# Substitutions in a nanobody against a cold shock domain protein

The target was a cold shock domain-containing protein from Gammaproteobacteria.

Target sequence: MQRGDEYQPSDNLGGGEKTGSISDMVYSKGYGFIYSPGFDDNIFFHASGVEDNLFNDLHEGMDVCFSVERGNRGLVATGVKKV

Starting nanobody, numbered sequentially along the chain: QVQLQESGGGLVQAGGSLRLSCAVSGIIASDYTMYWYRQAPGKQRELVAIIFSKGTTKYADSAKGRFTISRDNTKNTVYLQMDNLKPEDTAVYYCNAQRFIANYWGQGTQVTVSS

All structures and outcomes here came from computational predictions of the interface, not from measurements.

## 1. Phe52→Leu and Ile101→Val

The binder's Phe52, in CDR2, rested against target Ser23, Glu60 and Gly61, while Ile101, in CDR3, lay on target Phe33. Replacing both was predicted to impair binding severely. The complex could not be modelled reliably. Both new side chains were smaller, so either might have left a gap.

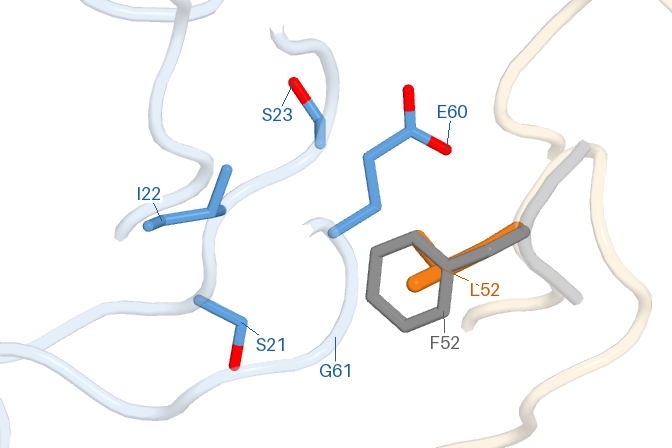
Phe52→Leu near target Ser23, Glu60 and Gly61, with the old side chain gray, the new one orange and target residues blue. In every panel, a dashed line is a polar contact in that particular model; the text follows the consensus of the predictions, so the two can differ.

## 2. Tyr35→Ile and Phe52→Tyr

In CDR1, the binder's Tyr35 met the target's own Tyr35 and hydrogen-bonded to target Asn42. It was changed along with Phe52, the ring beside target Gly61. The candidate ranked far lower, without a dependable pose. Isoleucine could not supply that hydrogen bond, but this pairing could not assign blame.

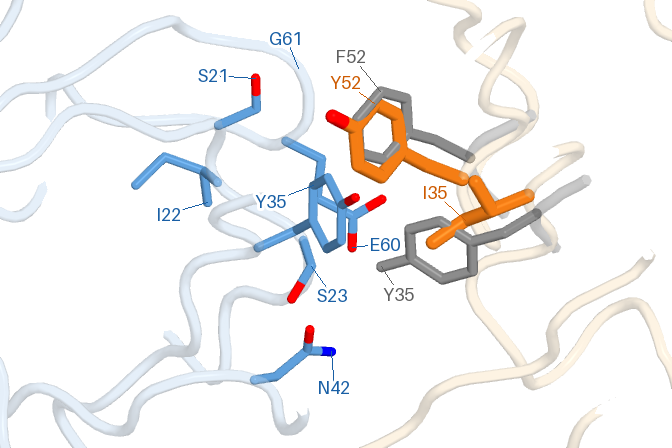
Tyr35→Ile and Phe52→Tyr with target Ser23, Tyr35, Asn42, Glu60 and Gly61.

## 3. Ser53→Asn

Ser53, in CDR2, only grazed target Glu60. Asparagine here was predicted to diminish binding. It made equally little contact, and the neighboring Phe52 lost touch with Glu60, suggesting that the larger side chain had disturbed the loop.

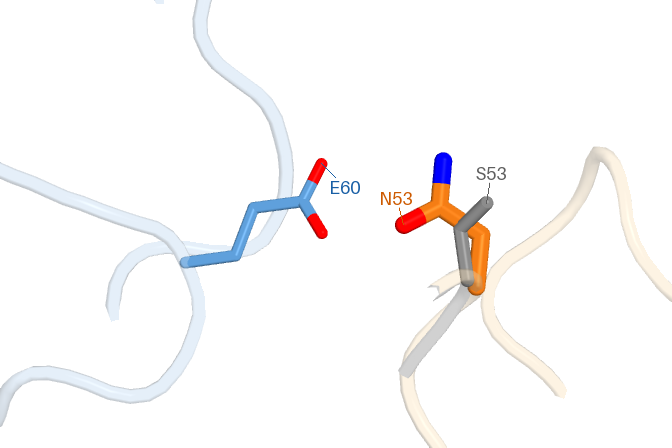
Ser53→Asn beside target Glu60.

## 4. Tyr35→Glu and Asn103→Leu

The binder's Tyr35 contacted target Tyr35 and Asn42, while Asn103, in CDR3, hydrogen-bonded to target Asp41 and the backbone of Asp40. This pair ranked much worse, and no trustworthy complex emerged. Adding negative charge near an acidic loop could have hurt, as could losing asparagine's polar amide.

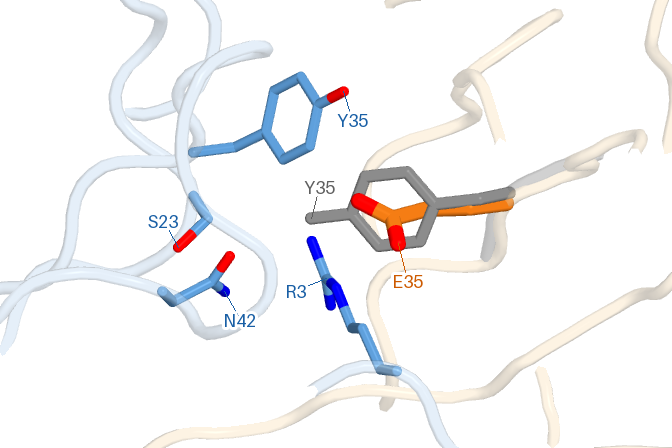
Tyr35→Glu with target Arg3, Ser23, Tyr35 and Asn42.

## 5. Phe100→Val

Phe100, in CDR3, nestled against target Asp24, Val26 and Phe33, and its backbone hydrogen-bonded to Asp24. Valine was predicted to impair binding sharply. The binder's placement became uncertain, probably because so short a side chain could not cover the same patch.

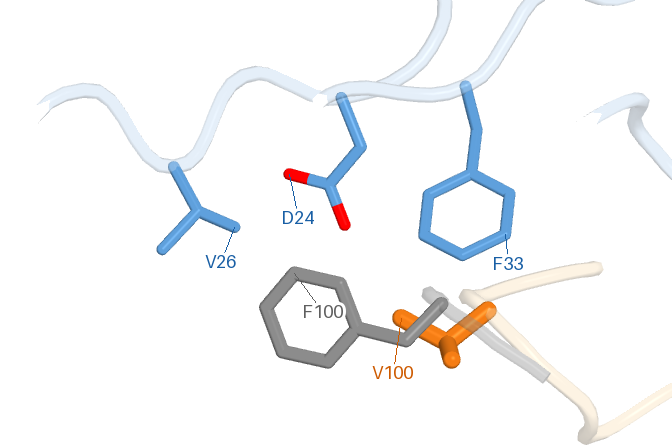
Phe100→Val with target Asp24, Val26 and Phe33.

## 6. Phe52→Tyr

This candidate added only a hydroxyl to the binder ring lying over target Ser23, Glu60 and Gly61. It ranked far below the incumbent, still the starting design, and had no reliable pose. The site may have lacked room or a partner for the hydroxyl. This substitution could by itself have explained candidate 2's result.

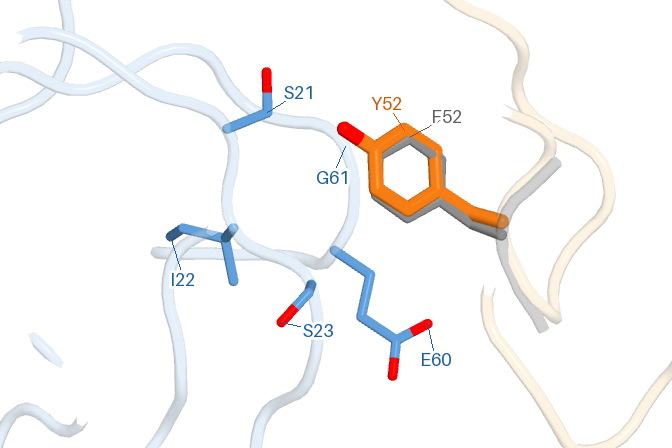
Phe52→Tyr with target Ser23, Glu60 and Gly61.

## 7. Lys54→Thr

Lys54, in CDR2, lay along target Glu60 and hydrogen-bonded to it through the binder's backbone. With threonine, the design ranked lower. Thr54 scarcely reached Glu60, and Phe52 lost contact with it too, although Ser53 gained a hydrogen bond there. Lysine's length and positive charge probably suited this acidic neighbor better.

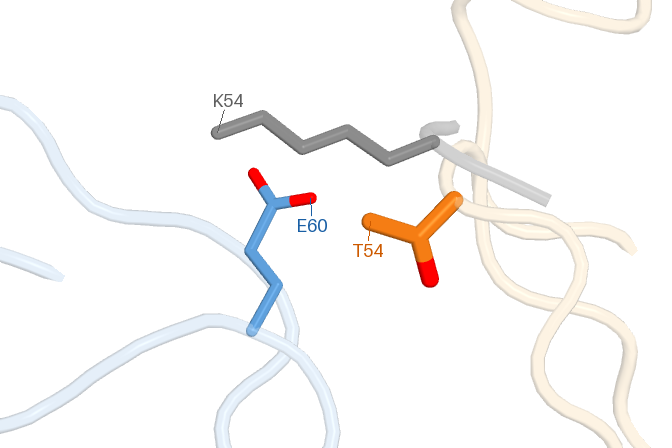
Lys54→Thr beside target Glu60.

## 8. Lys58→Tyr and Asn103→Glu

Lys58, in CDR2, touched target Ser21 and Gly61, hydrogen-bonded to the Gly61 backbone and formed a salt bridge with Asp63. Asn103 bonded to target Asp40 and Asp41. Together, the substitutions were predicted to diminish binding greatly, leaving the pose unresolved. Either the missing salt bridge or repulsion between Glu103 and the aspartates could have been responsible.

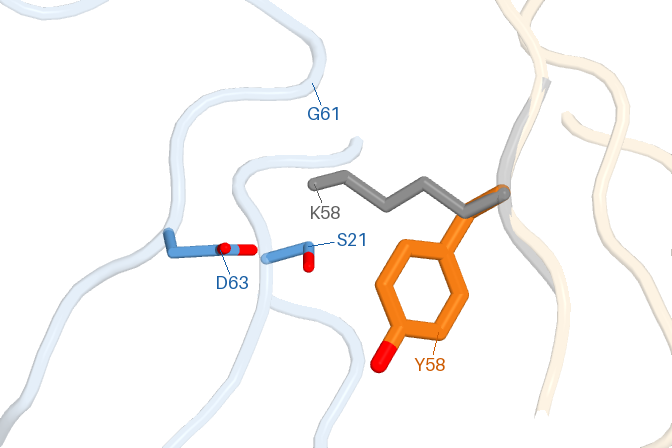
Lys58→Tyr, laid onto the earlier design's pose, with target Ser21, Gly61 and Asp63.

## 9. Gln98→Arg and Ile101→Ser

Gln98, in CDR3, hydrogen-bonded to the backbones of target Asp40 and Asn42 and also engaged the Asn42 side chain. Ile101 rested on target Phe33. The pair was predicted to improve binding, and this candidate became the incumbent.

Arg98 gave up the backbone bonds but still hydrogen-bonded to Asn42 and now reached target Tyr35. Ser101 only brushed Phe33, and the binder's Tyr35 lost its bond to Asn42. Positive charge near the acidic loop may have helped, though neither substitution was tested alone.

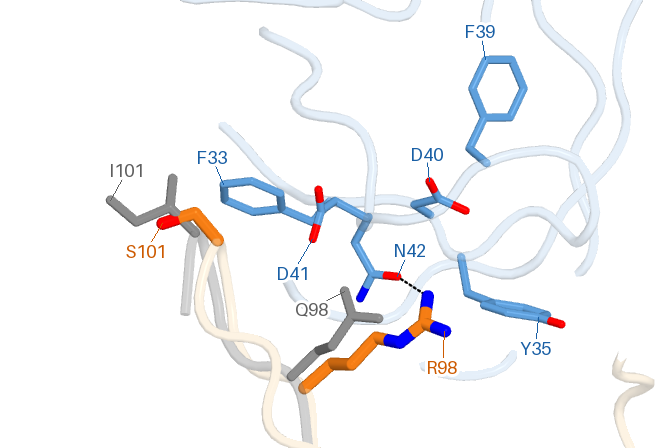
Gln98→Arg and Ile101→Ser with target Phe33, Tyr35, Asp40, Asp41 and Asn42.

## 10. Arg98→Tyr

The incumbent's Arg98 leaned on target Tyr35 and Asn42, hydrogen-bonding to the latter. Tyrosine ranked much lower and gave no credible pose. A rigid ring perhaps fitted poorly where the flexible, polar glutamine and arginine had both been accommodated.

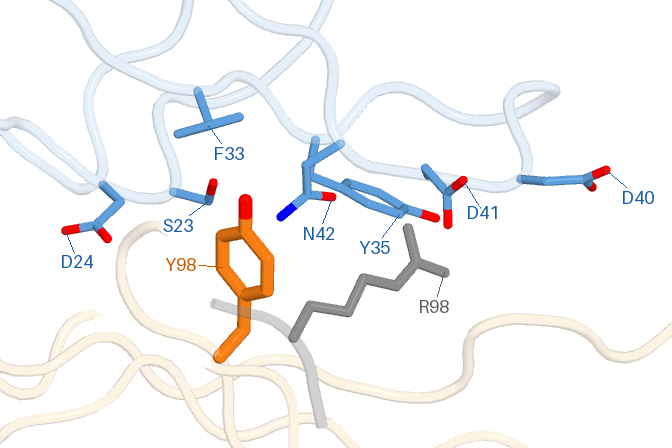
Arg98→Tyr with target Tyr35, Asp40, Asp41 and Asn42.

## 11. Asn103→Tyr

The binder's Asn103 still made hydrogen bonds to target Asp41 and the Asp40 backbone. Its replacement was predicted to impair binding heavily, and the modelled arrangement was unreliable. A compact hydrogen-bond donor seemed to suit this loop, consistent with the paired candidates carrying leucine or glutamate here.

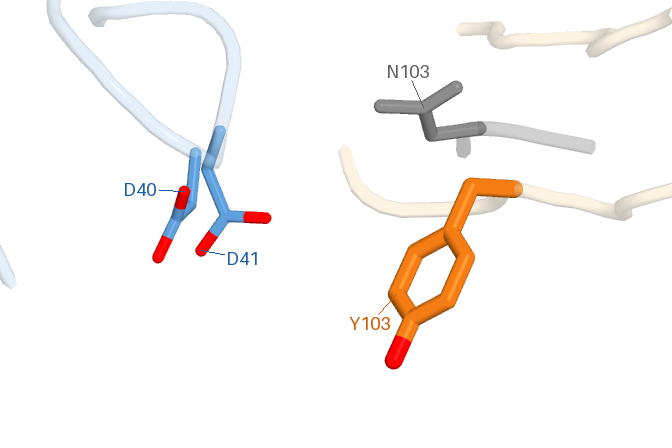
Asn103→Tyr beside target Asp40 and Asp41.

## 12. Lys58→Asn

Lys58 bridged from the binder to target Asp63 while contacting Ser21 and Gly61. The asparagine candidate ranked far worse and could not be positioned with confidence. Like the tyrosine tried earlier, asparagine was uncharged, so losing the salt bridge was a likely cause.

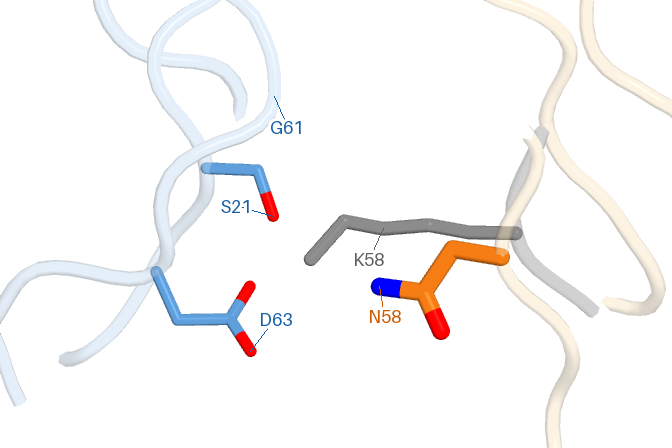
Lys58→Asn with target Ser21, Gly61 and Asp63.

## 13. Tyr35→Lys

In the incumbent, the binder's Tyr35 sat against target Tyr35 without bonding to Asn42. Lysine was predicted to diminish binding drastically, with no convincing complex. Since the isoleucine and glutamate candidates had also fared poorly, the aromatic contact itself probably mattered.

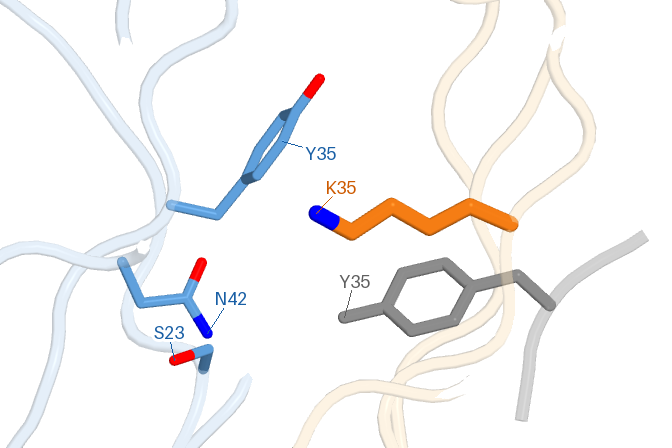
Tyr35→Lys with target Ser23, Tyr35 and Asn42.

## 14. Ile50→Leu

Ile50, in CDR2, also pressed against target Tyr35. Swapping it for its isomer was predicted to boost binding, and the new incumbent carried Leu50 alongside Arg98 and Ser101.

Leu50 kept that contact. The binder's Tyr35 regained its hydrogen bond to target Asn42, and Ser101 settled against Phe33. Meanwhile, Arg98 moved off target Tyr35, and Lys58 no longer lay against Gly61, though their hydrogen bond remained. The different branching may have let neighboring residues seat better.

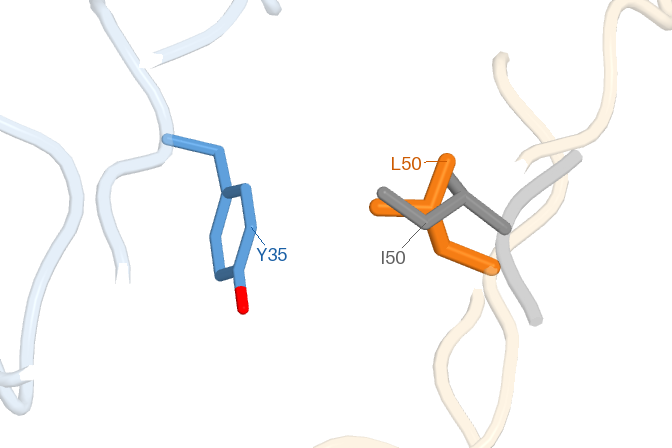
Ile50→Leu beside target Tyr35.

## 15. Leu50→Tyr and Ser53→Tyr

Leu50 touched target Tyr35, and the backbone of Ser53 now hydrogen-bonded to target Glu60. With tyrosine at both positions, the candidate ranked far lower.

Tyr50 left target Tyr35 and merely skimmed Ser21, while Tyr53 lay against Glu60 and hydrogen-bonded to it. Binder Tyr37 and Arg98 picked up contacts with target Tyr35, and Lys54 traded its backbone bond to Glu60 for a salt bridge. However, the binder's Tyr35 lost its bond to Asn42, and Phe52 lost Ser23. The added bulk apparently rearranged the interface, though neither ring could be singled out.

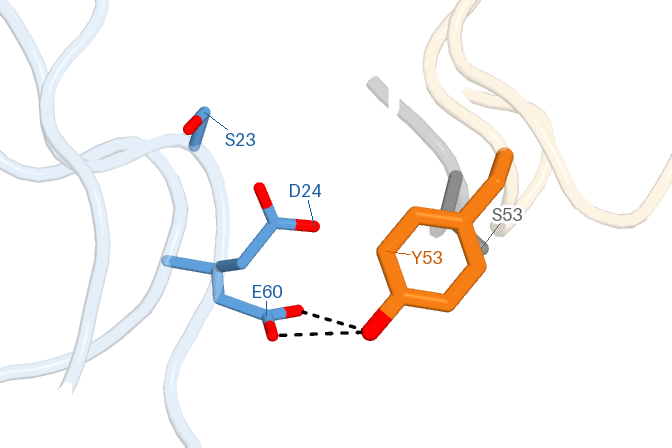
Ser53→Tyr with target Ser23, Asp24 and Glu60.

## 16. Phe100→Tyr

The binder's Phe100 still covered target Asp24, Val26 and Phe33. Adding a hydroxyl was predicted to impair binding. Tyr100 kept the same contacts, including the backbone bond to Asp24, so these did not explain the decline. A polar group may have been unwelcome beside this largely hydrophobic patch.

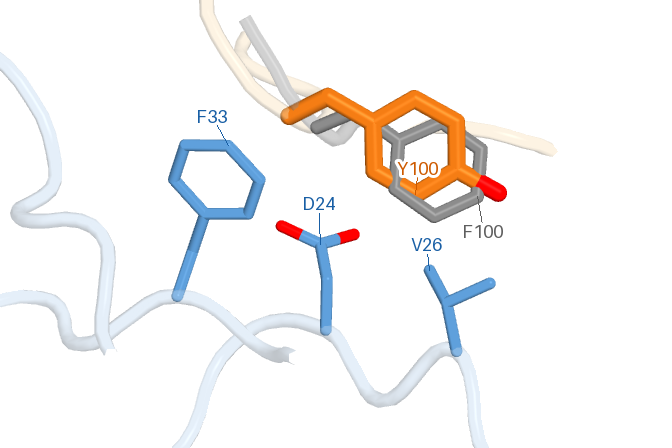
Phe100→Tyr with target Asp24, Val26 and Phe33.

## 17. Phe100→Pro

Besides its ring contacts with target Val26 and Phe33, Phe100 bonded to Asp24 through its backbone. The proline candidate ranked much worse, with its pose in doubt. Like valine, proline removed the aromatic surface, and it probably constrained the loop while also eliminating the backbone NH.

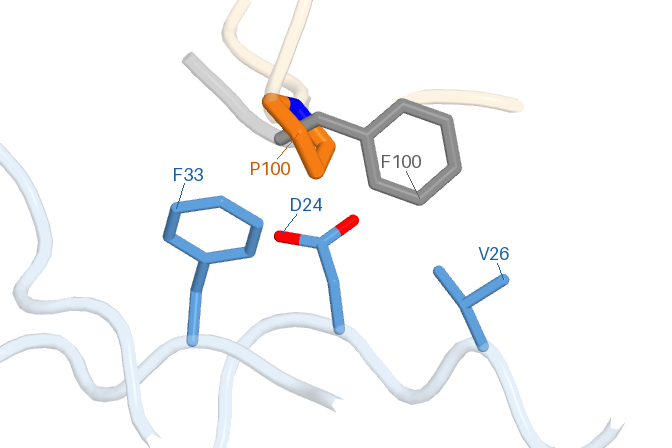
Phe100→Pro with target Asp24, Val26 and Phe33.

## 18. Phe52→Ile

The incumbent's Phe52 spanned target Ser23, Glu60 and Gly61. Isoleucine was predicted to diminish binding severely and yielded no dependable structure. Taken with the leucine and tyrosine candidates, this suggested that the site needed a flat, unsubstituted ring.

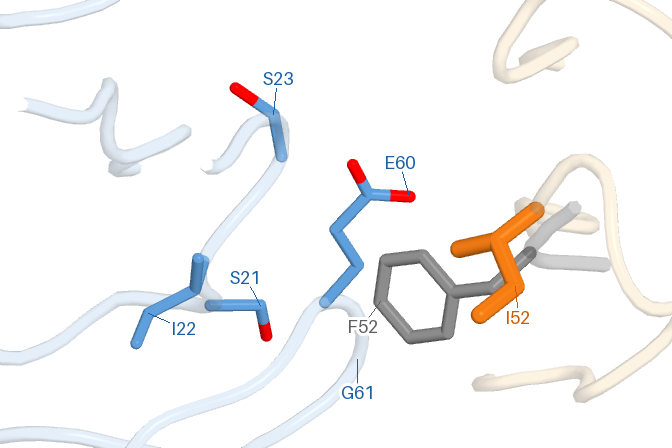
Phe52→Ile with target Ser23, Glu60 and Gly61.

## What the target wants from a binder

The best design was candidate 14, carrying Ile50→Leu, Gln98→Arg and Ile101→Ser. It ranked far higher than the start, and its interface was predicted with confidence.

Final sequence: QVQLQESGGGLVQAGGSLRLSCAVSGIIASDYTMYWYRQAPGKQRELVALIFSKGTTKYADSAKGRFTISRDNTKNTVYLQMDNLKPEDTAVYYCNARRFSANYWGQGTQVTVSS

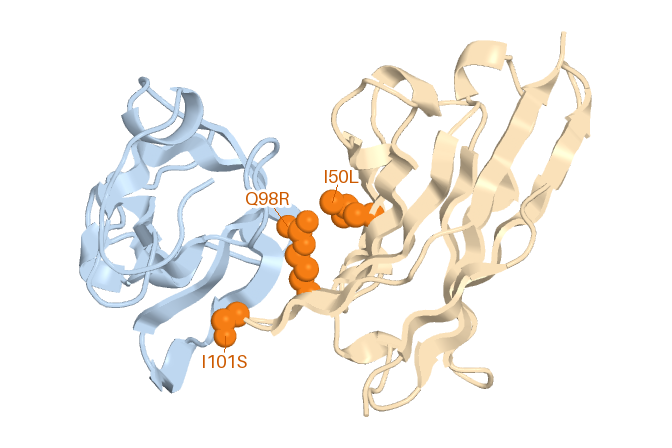
The final complex, with the target pale blue, the binder pale orange and side chains that differ from the start as orange spheres.

The predictions favored phenylalanine at binder position 52, over target Ser23, Glu60 and Gly61, and at position 100, against Asp24, Val26 and Phe33. Around target Tyr35, they favored the binder's Tyr35 and Leu50, joined by the untested framework residue Leu47.

The target's acidic surface was best matched by positive or hydrogen-bonding binder residues: Lys54 at Glu60, Lys58 at Asp63, and Asn103 at Asp40 and Asp41. Arg98, at target Asn42, was favored in combination with Ser101, while position 53 did best as a small serine.

The predictions argued against shrinking or hydroxylating either phenylalanine, replacing the binder's Tyr35, neutralizing either lysine, or putting a bulky ring at 98 or 103.